A minibinder against DNA polymerase III subunit chi

The target was the chi subunit of DNA polymerase III from Alphaproteobacteria, or possibly one domain of it. All structures and effects described here were computed, and none was measured.

Target sequence: MSKKLPEIFFYKLKNTSSELFLINLIEKSINNNWNSVVLTDNIERMEEINDLLWTYNETSFLPHGSQNDKNREHHKIYLTCEEENPNKSNIIFSIDGILINNMKYWERCVYIFNEQNLKIVDQFELYKNQINLSDYSLKSFEQDINSKWINSN

Starting design, a 94-residue minibinder: PSEIEKKLREIRKYAIKLRDAEEVDEDLVEEILEALDDVGEEVEESPEDGLSDRERLMLLHLGERIEEIAEENNNEELREAAALIEQILDIVQR

Folding the sequences together gives this model.
């Protein structure tokens, strides 16, 4: 069997919370026995996501660590604002549309951004045109007016 | 959920209340210590069965959060709770 290409997924959100959508994707990755990295723009944003992951559900939580914690390599979910992989993750999530420099490293890179951020939307339209489809499997999704997902590539 | 996971969910609930409170509620600290003692006894009685992967990760996370709360409040009993979590994790990692 030939090795599958690294995957790049773009999710352009319309009326969905980026944070709640991220949580849904992380839960799916855990169910597939994947470790994950969440890349944020800065420490302040990282701490917002950190708090959300352990408090969003009244009866349970998503165990995770961050670059401020000492047990980085032991967590299935790792939050950081540096492009690193201390927990041997398969997938990296960029929640605010932060560019991932070494996309070949990951089995899957996921970009999550809001359509209202026109600068990021324009940035990713240009970026998609630069991606060599012989090197990557690219999928691009956006939401319709009812927040249902449409494949747009 | 297992009996251990139920206790970890209670510890999470108490830790959030302690984080959000203006003053440390010592009854909640005692509840955390009692729940950890129960978890520790379960692990010591059957080290081979230990903790599930999920339970281990929950405990690791809670230890890091409880240590933060202990430092913010300079609370010795919460430091003891964080230390107990590390002891339990050391048992199952062997």
């Amino acid at each position: 069997m030939s090795k599958k290409l690294p995957e790049i997924f773009f999710y352009k959100l319309k009326n969905t919370s980026s944070e709640l959508f991220l949580i849904n994707l992380i839960e799916k990755s855990i169910n597939n026995n994947w470790n994950s990295v969440v890349l944020t723009d800065n420490i302040e944003r990282m701490e917002e996501i950190n708090d959300l992951l352990w408090t969003y559900n009244e009866t349970s939580f998503l165990p995770h660590g961050s670059q401020n914690d000492k047990n980085r390599e032991h967590h299935k979910i790792y939050l950081t604002c540096e492009e690193e992989n201390p927990n041997k993750s398969n997938i990296i999530f960029s929640i605010d549309g932060i560019l991932i420099n070494n996309m070949k490293y990951w089995e899957r890179c996921v970009y999550i951004f809001n359509e209202q951020n026109l600068k990021i939307v324009d940035q990713f339209e240009l970026y998609k045109n630069q991606i060599n489809l012989s090197d990557y499997s690219l999928k691009s999704f956006e939401q319709d007016i009812n927040s249902k997902w449409i494949n747009s590539n | 959920p297992s009996e251990i996971e139920k206790k970890l969910r209670e510890i999470r609930k108490y830790a959030i209340k302690l984080r959000d409170a203006e003053e440390v509620d010592e009854d909640l600290v005692e509840e955390i210590l009692e729940a950890l003692d129960d978890v520790g006894e379960e692990v010591e009685e059957s080290p081979e069965d230990g903790l599930s992967d999920r339970e281990r990760l929950m405990l690791l996370h809670l230890g890091e959060r409880i240590e933060e709360i202990a430092e913010e409040n300079n609370n010795e009993e919460l430091r003891e709770a964080a230390a107990l979590i590390e002891q339990i994790l050391d048992i199952v990692q062997r």

The starting design laid its first and third helices against a target surface made largely of loops. Below, target residues are always labelled as such, and all others belong to the binder. On helix 1, Arg9 and Arg12 hydrogen-bonded to the backbone between target Trp54 and Thr59, Ala15 and Ile16 rested on target Trp54, and Arg19 formed a salt bridge with target Asp51.

On helix 3, Leu57, Met58, His61 and Leu62 together covered target Phe61 and Pro63. Leu60, Glu64, Arg65, Glu67 and Glu68 faced a more polar stretch, from target Asp69 to His75. Glu86 reached over from helix 4 to pair with target Lys70.

1. Arg12Lys/Ile16Leu/Arg65Phe made predicted binding far worse. Arg12 had bonded to the backbone of target Trp54, Asn57 and Glu58, while Ile16 and Arg65 both lay against target Trp54, and Arg65 also paired with target Asp69. The variant could not be placed reliably on the target, and no single substitution could be blamed. The starting design remained the baseline.

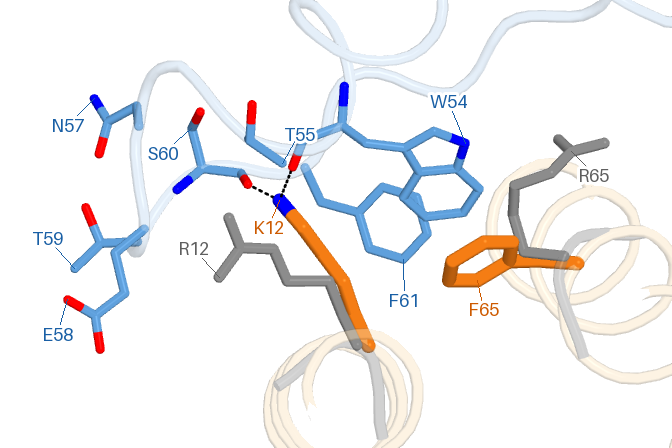
Arg12Lys and Arg65Phe near target Trp54, Asn57 and Phe61, with old side chains in gray, new ones in orange and target residues in blue. Only one of the repeated predictions is pictured each time, with dashes for its possible hydrogen bonds; the text counts only contacts that most of the models share.

2. The Arg54Lys/Leu62Phe variant was expected to bind far less strongly, and was dropped. Arg54 had hydrogen-bonded to target Ser60, and Leu62 had touched target Phe61. Lysine has less reach than arginine and phenylalanine needs more room than leucine, but without a dependable structure either explanation was conjecture.

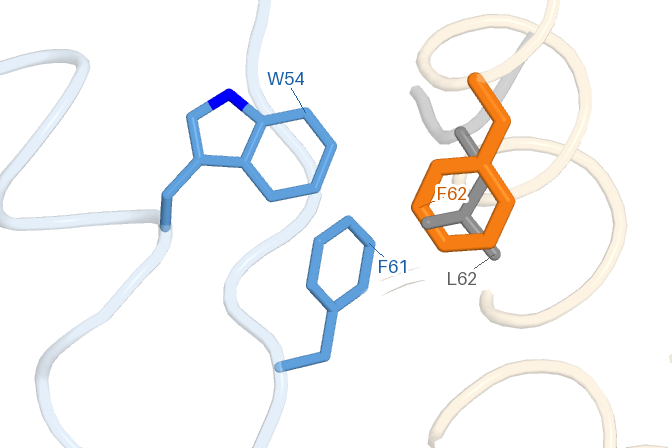
Leu62Phe beside target Trp54 and Phe61.

3. For Arg12Thr/Arg56His/Met58Trp, the modelled interface was much poorer, and the baseline stood. Met58 had lain on target Phe61 and Pro63, whereas Arg56 had only grazed target His74. No trustworthy arrangement emerged for the variant. Threonine may have been too short to replace the backbone bonds of Arg12, or tryptophan too bulky for the methionine's place.

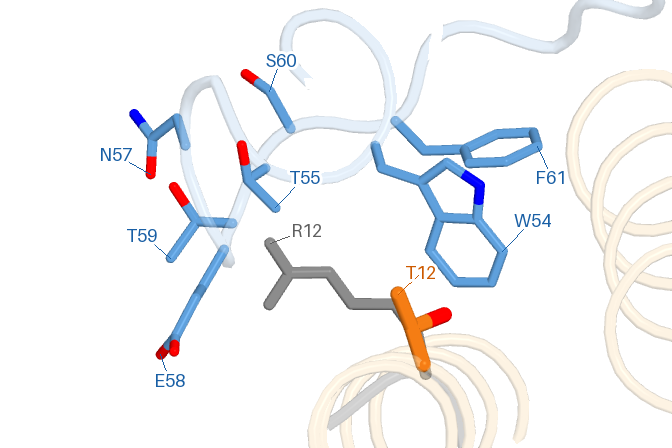
Arg12Thr with the target segment from Trp54 to Phe61.

4. Arg9Ile/Arg12Ile was predicted to hurt binding severely, and was not kept. Both arginines had hydrogen-bonded to the target backbone, Arg9 at target Thr59. An isoleucine side chain cannot make such bonds, which was a plausible cause, although the variant's position on the target was uncertain.

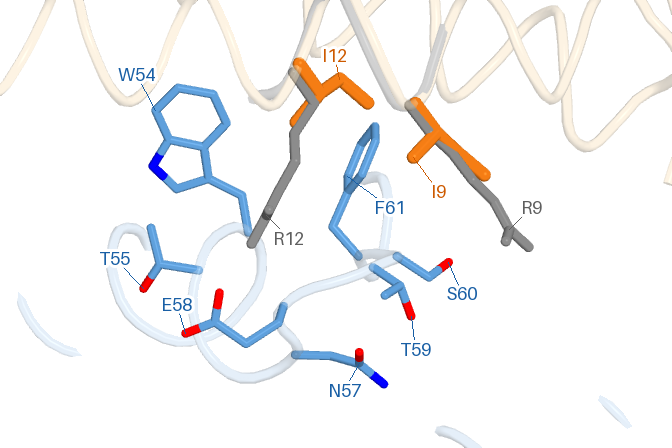
Arg9Ile and Arg12Ile, laid onto the earlier design's pose, near target Trp54, Glu58 and Thr59.

5. With Leu60Tyr/Glu68His, computed binding came out stronger than for the baseline. Tyr60 kept the leucine's packing against target Asn71 and His74, gave up target His75, and added a hydrogen bond to target His74. His68 hydrogen-bonded to target Asp69, where Glu68 had set one negative charge near another. The added bonds or the relief of repulsion could have explained the gain, and both substitutions entered the baseline.

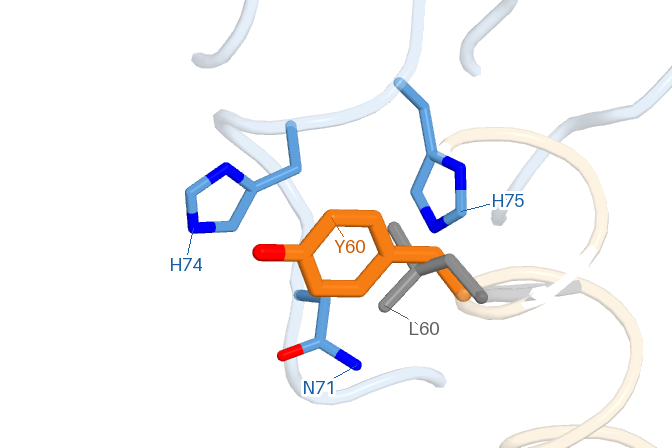
Leu60Tyr among target Asn71, His74 and His75.

6. The predicted consequence of Glu64Asp/Arg65Phe was a large loss of binding. In the baseline, Glu64 hydrogen-bonded to target Asn71 and His75, while Arg65 touched target Trp54, bonded to target Asn50 and paired with target Asp69. Shortening the acid while removing its neighbor's polar contacts may have been too much for this design. The variant had no reliable placement to confirm this, and was discarded.

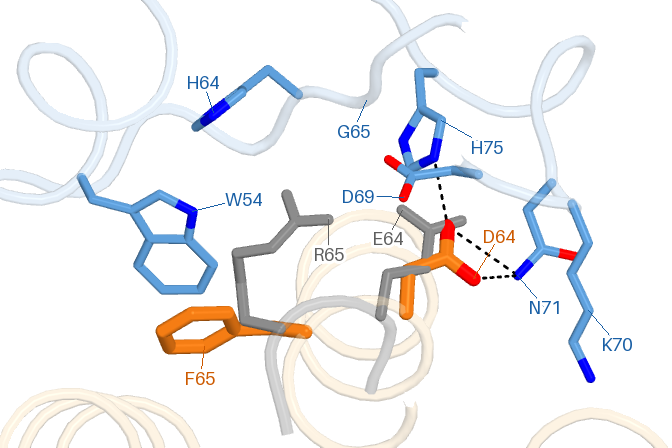
Glu64Asp and Arg65Phe near target Trp54, Asp69, Asn71 and His75.

7. The Arg65Lys/Glu67Lys variant was modelled as binding far less strongly, leaving the baseline unchanged. Position 65 kept its charge, but Glu67, which had formed a salt bridge with target Lys70, became positive. Repulsion between the lysines was a reasonable suspicion, though the new contacts could not be established and the substitutions were not tested apart.

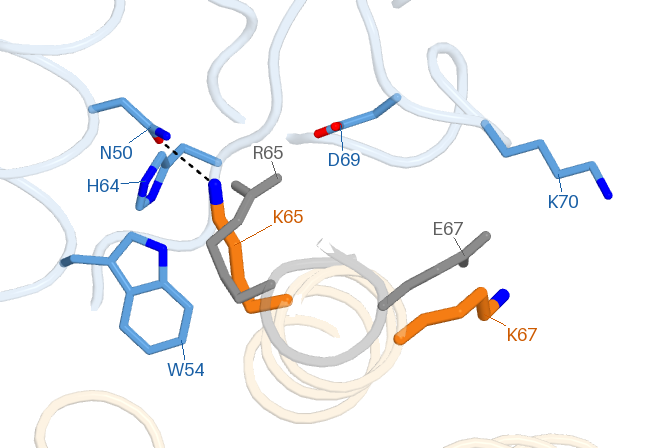
Arg65Lys and Glu67Lys near target Asn50, Trp54, Asp69 and Lys70.

8. For Glu64Leu/Arg65Ser, the interface was predicted to be much weaker, and the variant was set aside. Leucine could not reproduce the side-chain hydrogen bonds to target Asn71 and His75, and serine offered little surface to target Trp54. This reading rested on chemistry alone, since no convincing complex was obtained.

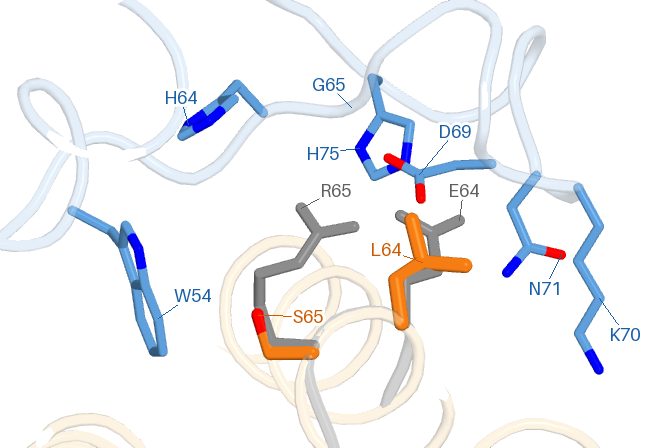
Glu64Leu and Arg65Ser, superimposed on the earlier design's pose, near target Trp54, Asp69, Asn71 and His75.

9. Arg12Lys/Glu64Asp hurt predicted binding and was not retained. Lys12 still packed against target Trp54 and Phe61, and exchanged a backbone bond at target Glu58 for one at target Ser60. Asp64 kept the hydrogen bonds to the side chains of target Asn71 and His75, but lost the backbone bond to the former and the packing on the latter. These small losses may have outweighed new packing between Glu67 and target Lys70.

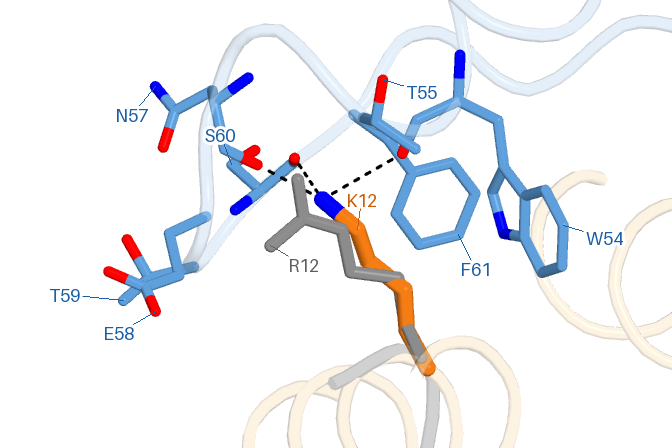
Arg12Lys beside target Trp54, Asn57, Glu58 and Ser60.

10. With Glu64Tyr/Gln93Leu, computed binding came out far weaker than for the baseline, which was kept. Gln93, in a loop, had only brushed target His74, whereas Glu64 had sat among target Asp69, Asn71 and His75. A large ring in that polar site seemed the likelier cause, but the variant's geometry was too uncertain to tell.

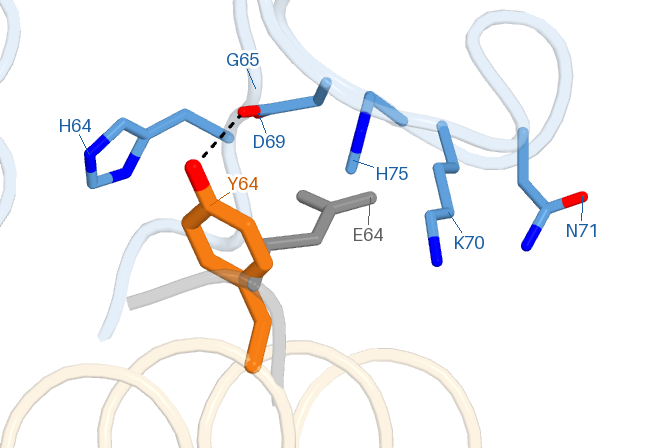
Glu64Tyr among target His64, Asp69, Asn71 and His75.

11. Leu57Ala/His61Ser improved predicted binding and was carried forward. Ala57 still touched target Pro63 and Lys76. Ser61 preserved the hydrogen bond to the backbone of target His64, while shedding the histidine's packing on that residue and on target Trp54. Leu62 now reached target Trp54 as Ala15 and Arg19 left it, and Arg9 met target Phe61. The smaller side chains may have let the helices settle differently.

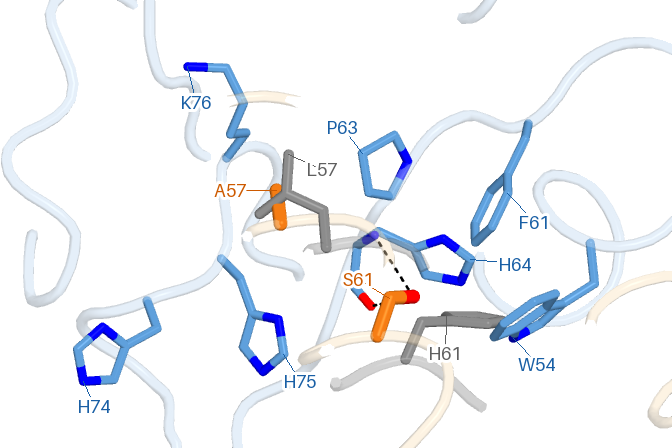
Leu57Ala and His61Ser near target Trp54, Phe61, Pro63, His64 and Lys76.

12. For Ala57Leu/Glu64Asp, the prediction was improved binding, and this variant became the baseline. The restored Leu57 had the same partners as the alanine. Asp64 held target Asn71 and His75 by hydrogen bonds, though it lacked the glutamate's backbone bond, and Arg54 gained a bond to target Ser60. The contacts did not clearly explain the gain. Aspartate had featured in the losses of trials 6 and 9, so its effect may have depended on its neighbors, which now included Ser61.

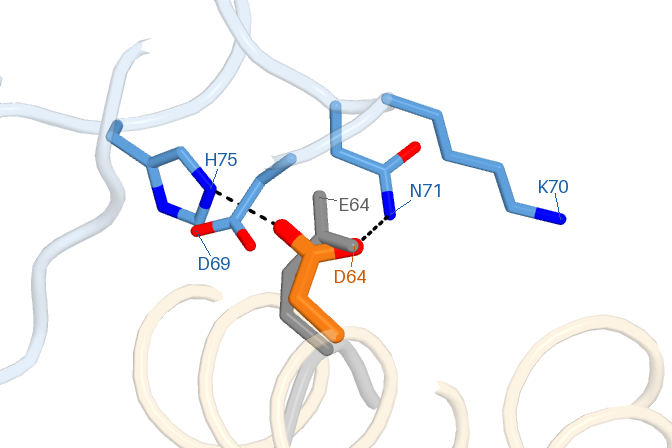
Glu64Asp beside target Asp69, Lys70, Asn71 and His75.

13. Under Arg12Lys/Glu67Asp, predicted binding held about level, and the baseline stayed. Asp67 maintained the packing and salt bridge with target Lys70. Lys12 lost the backbone bond to target Glu58 but kept those to target Trp54, Asn57 and Ser60. Conserving charge at both positions apparently preserved most of what mattered.

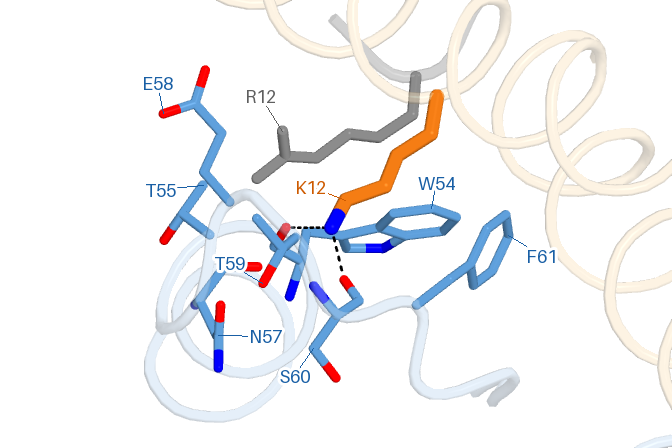
Arg12Lys near target Trp54, Asn57, Ser60 and Phe61.

14. The Arg12Lys/Leu57Ala variant was expected to bind about as strongly as the baseline, and was not adopted. Lys12 behaved as in the previous trial, and Ala57 again touched target Pro63 and Lys76. Position 57 thus seemed to accept either size, which suggested that the substitutions at 61 and 64 had mattered more in trials 11 and 12, although neither was isolated.

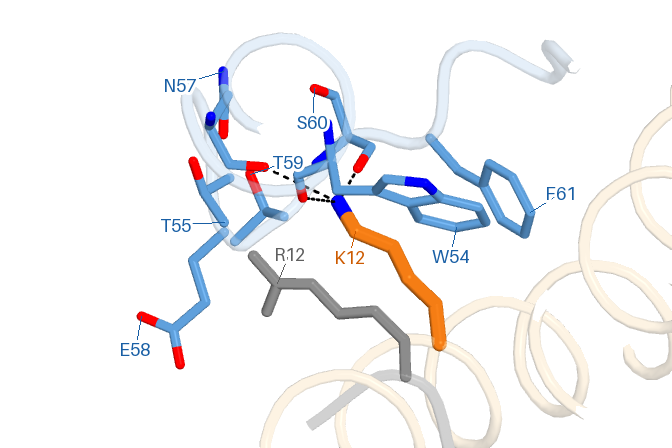
Arg12Lys with target Trp54 and the target loop from Asn57 to Phe61.

15. For Lys13Arg/Met58Leu/Arg65Phe, the modelled interface bound better, and all three substitutions were kept. Position 13 had no lasting target contact before or after. Leu58 touched target Pro63 as well as target Phe61, and Phe65 lay against target Trp54. By this stage Arg65 had lost its polar contacts and was only packing on that tryptophan, a role well suited to an aromatic ring. That might explain why Asp64 and Phe65 were accommodated together here, unlike in trial 6.

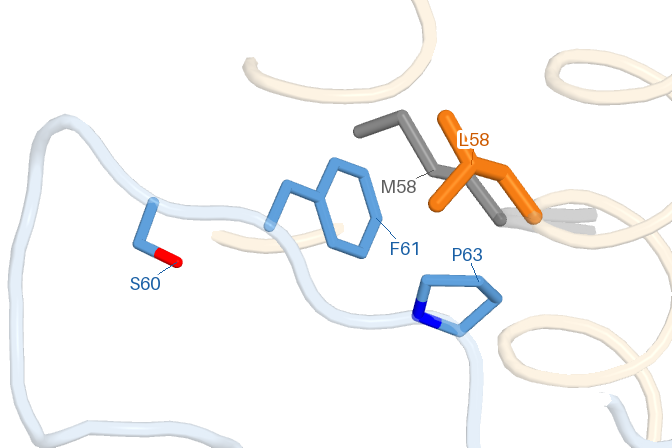
Met58Leu beside target Ser60, Phe61 and Pro63.

16. Leu8Met/Arg12Trp/Arg54Leu was predicted to hurt binding greatly, and was rejected. Met8 lost the leucine's faint contact with target Phe61. Trp12 spread across the target loop and bonded to the backbone of target Trp54, but gave up the bonds to target Glu58 and Ser60. Leu54 forfeited a backbone bond to target Phe61 and scarcely reached target Pro63, while Arg9 and Asp64 also lost backbone bonds. Added packing apparently could not replace these polar anchors.

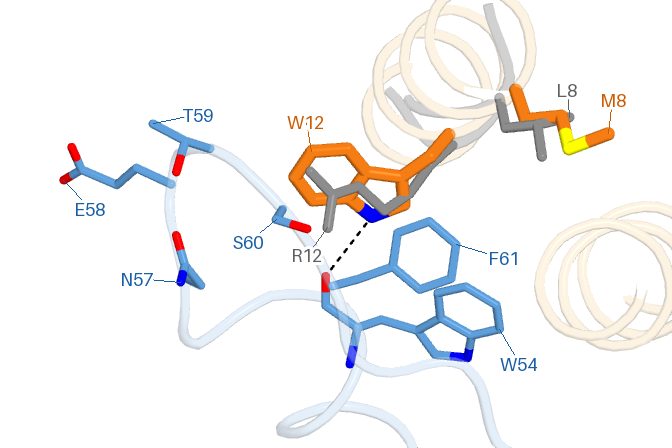
Leu8Met and Arg12Trp near target Trp54, Thr59, Ser60 and Phe61.

The best design was that of trial 15, predicted to bind far better than the start and modelled with a confident interface. It carried Lys13Arg/Met58Leu/Leu60Tyr/His61Ser/Glu64Asp/Arg65Phe/Glu68His.

Final sequence: PSEIEKKLREIRRYAIKLRDAEEVDEDLVEEILEALDDVGEEVEESPEDGLSDRERLLLYSLGDFIEHIAEENNNEELREAAALIEQILDIVQR

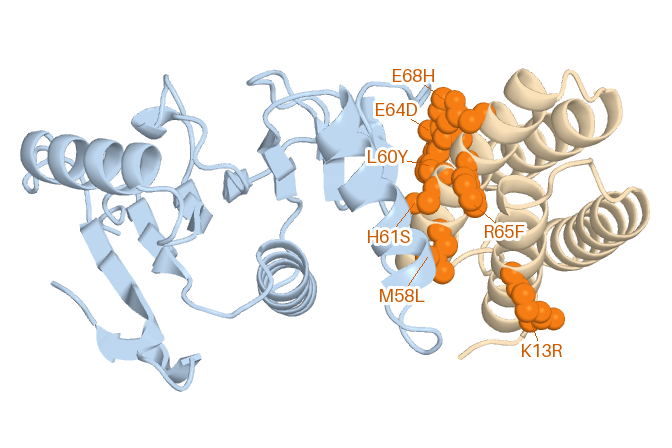
The whole final complex, with the target in pale blue, the binder in pale orange and the side chains that differ from the start as orange spheres.

Against this target, the predictions favored a nonpolar cover for target Trp54, Phe61 and Pro63, supplied by Ile16, Leu58, Leu62 and either leucine or alanine at 57. Within it, the small Ser61 was enough to bond to the backbone of target His64. Phe65 suited this cover only in a design where the arginine had already lost its polar partners.

Around that center, the predictions favored long, positive hydrogen-bond donors at 9, 12 and 54 for the target's loop backbone, with lysine tolerated at 12 in later designs, and they retained Arg19 opposite target Asp51. The polar stretch was best met by Tyr60 against target His74, an acid at 64 for target Asn71 and His75, an acid at 67 for target Lys70, and histidine in place of an acid at 68, beside target Asp69. Disfavored designs replaced the anchoring arginines with short or nonpolar residues, put leucine or tyrosine at 64, reversed the charge at 67, or placed large aromatic rings at 58 or 62. Because every substitution was tried in company, each of these preferences remained an inference.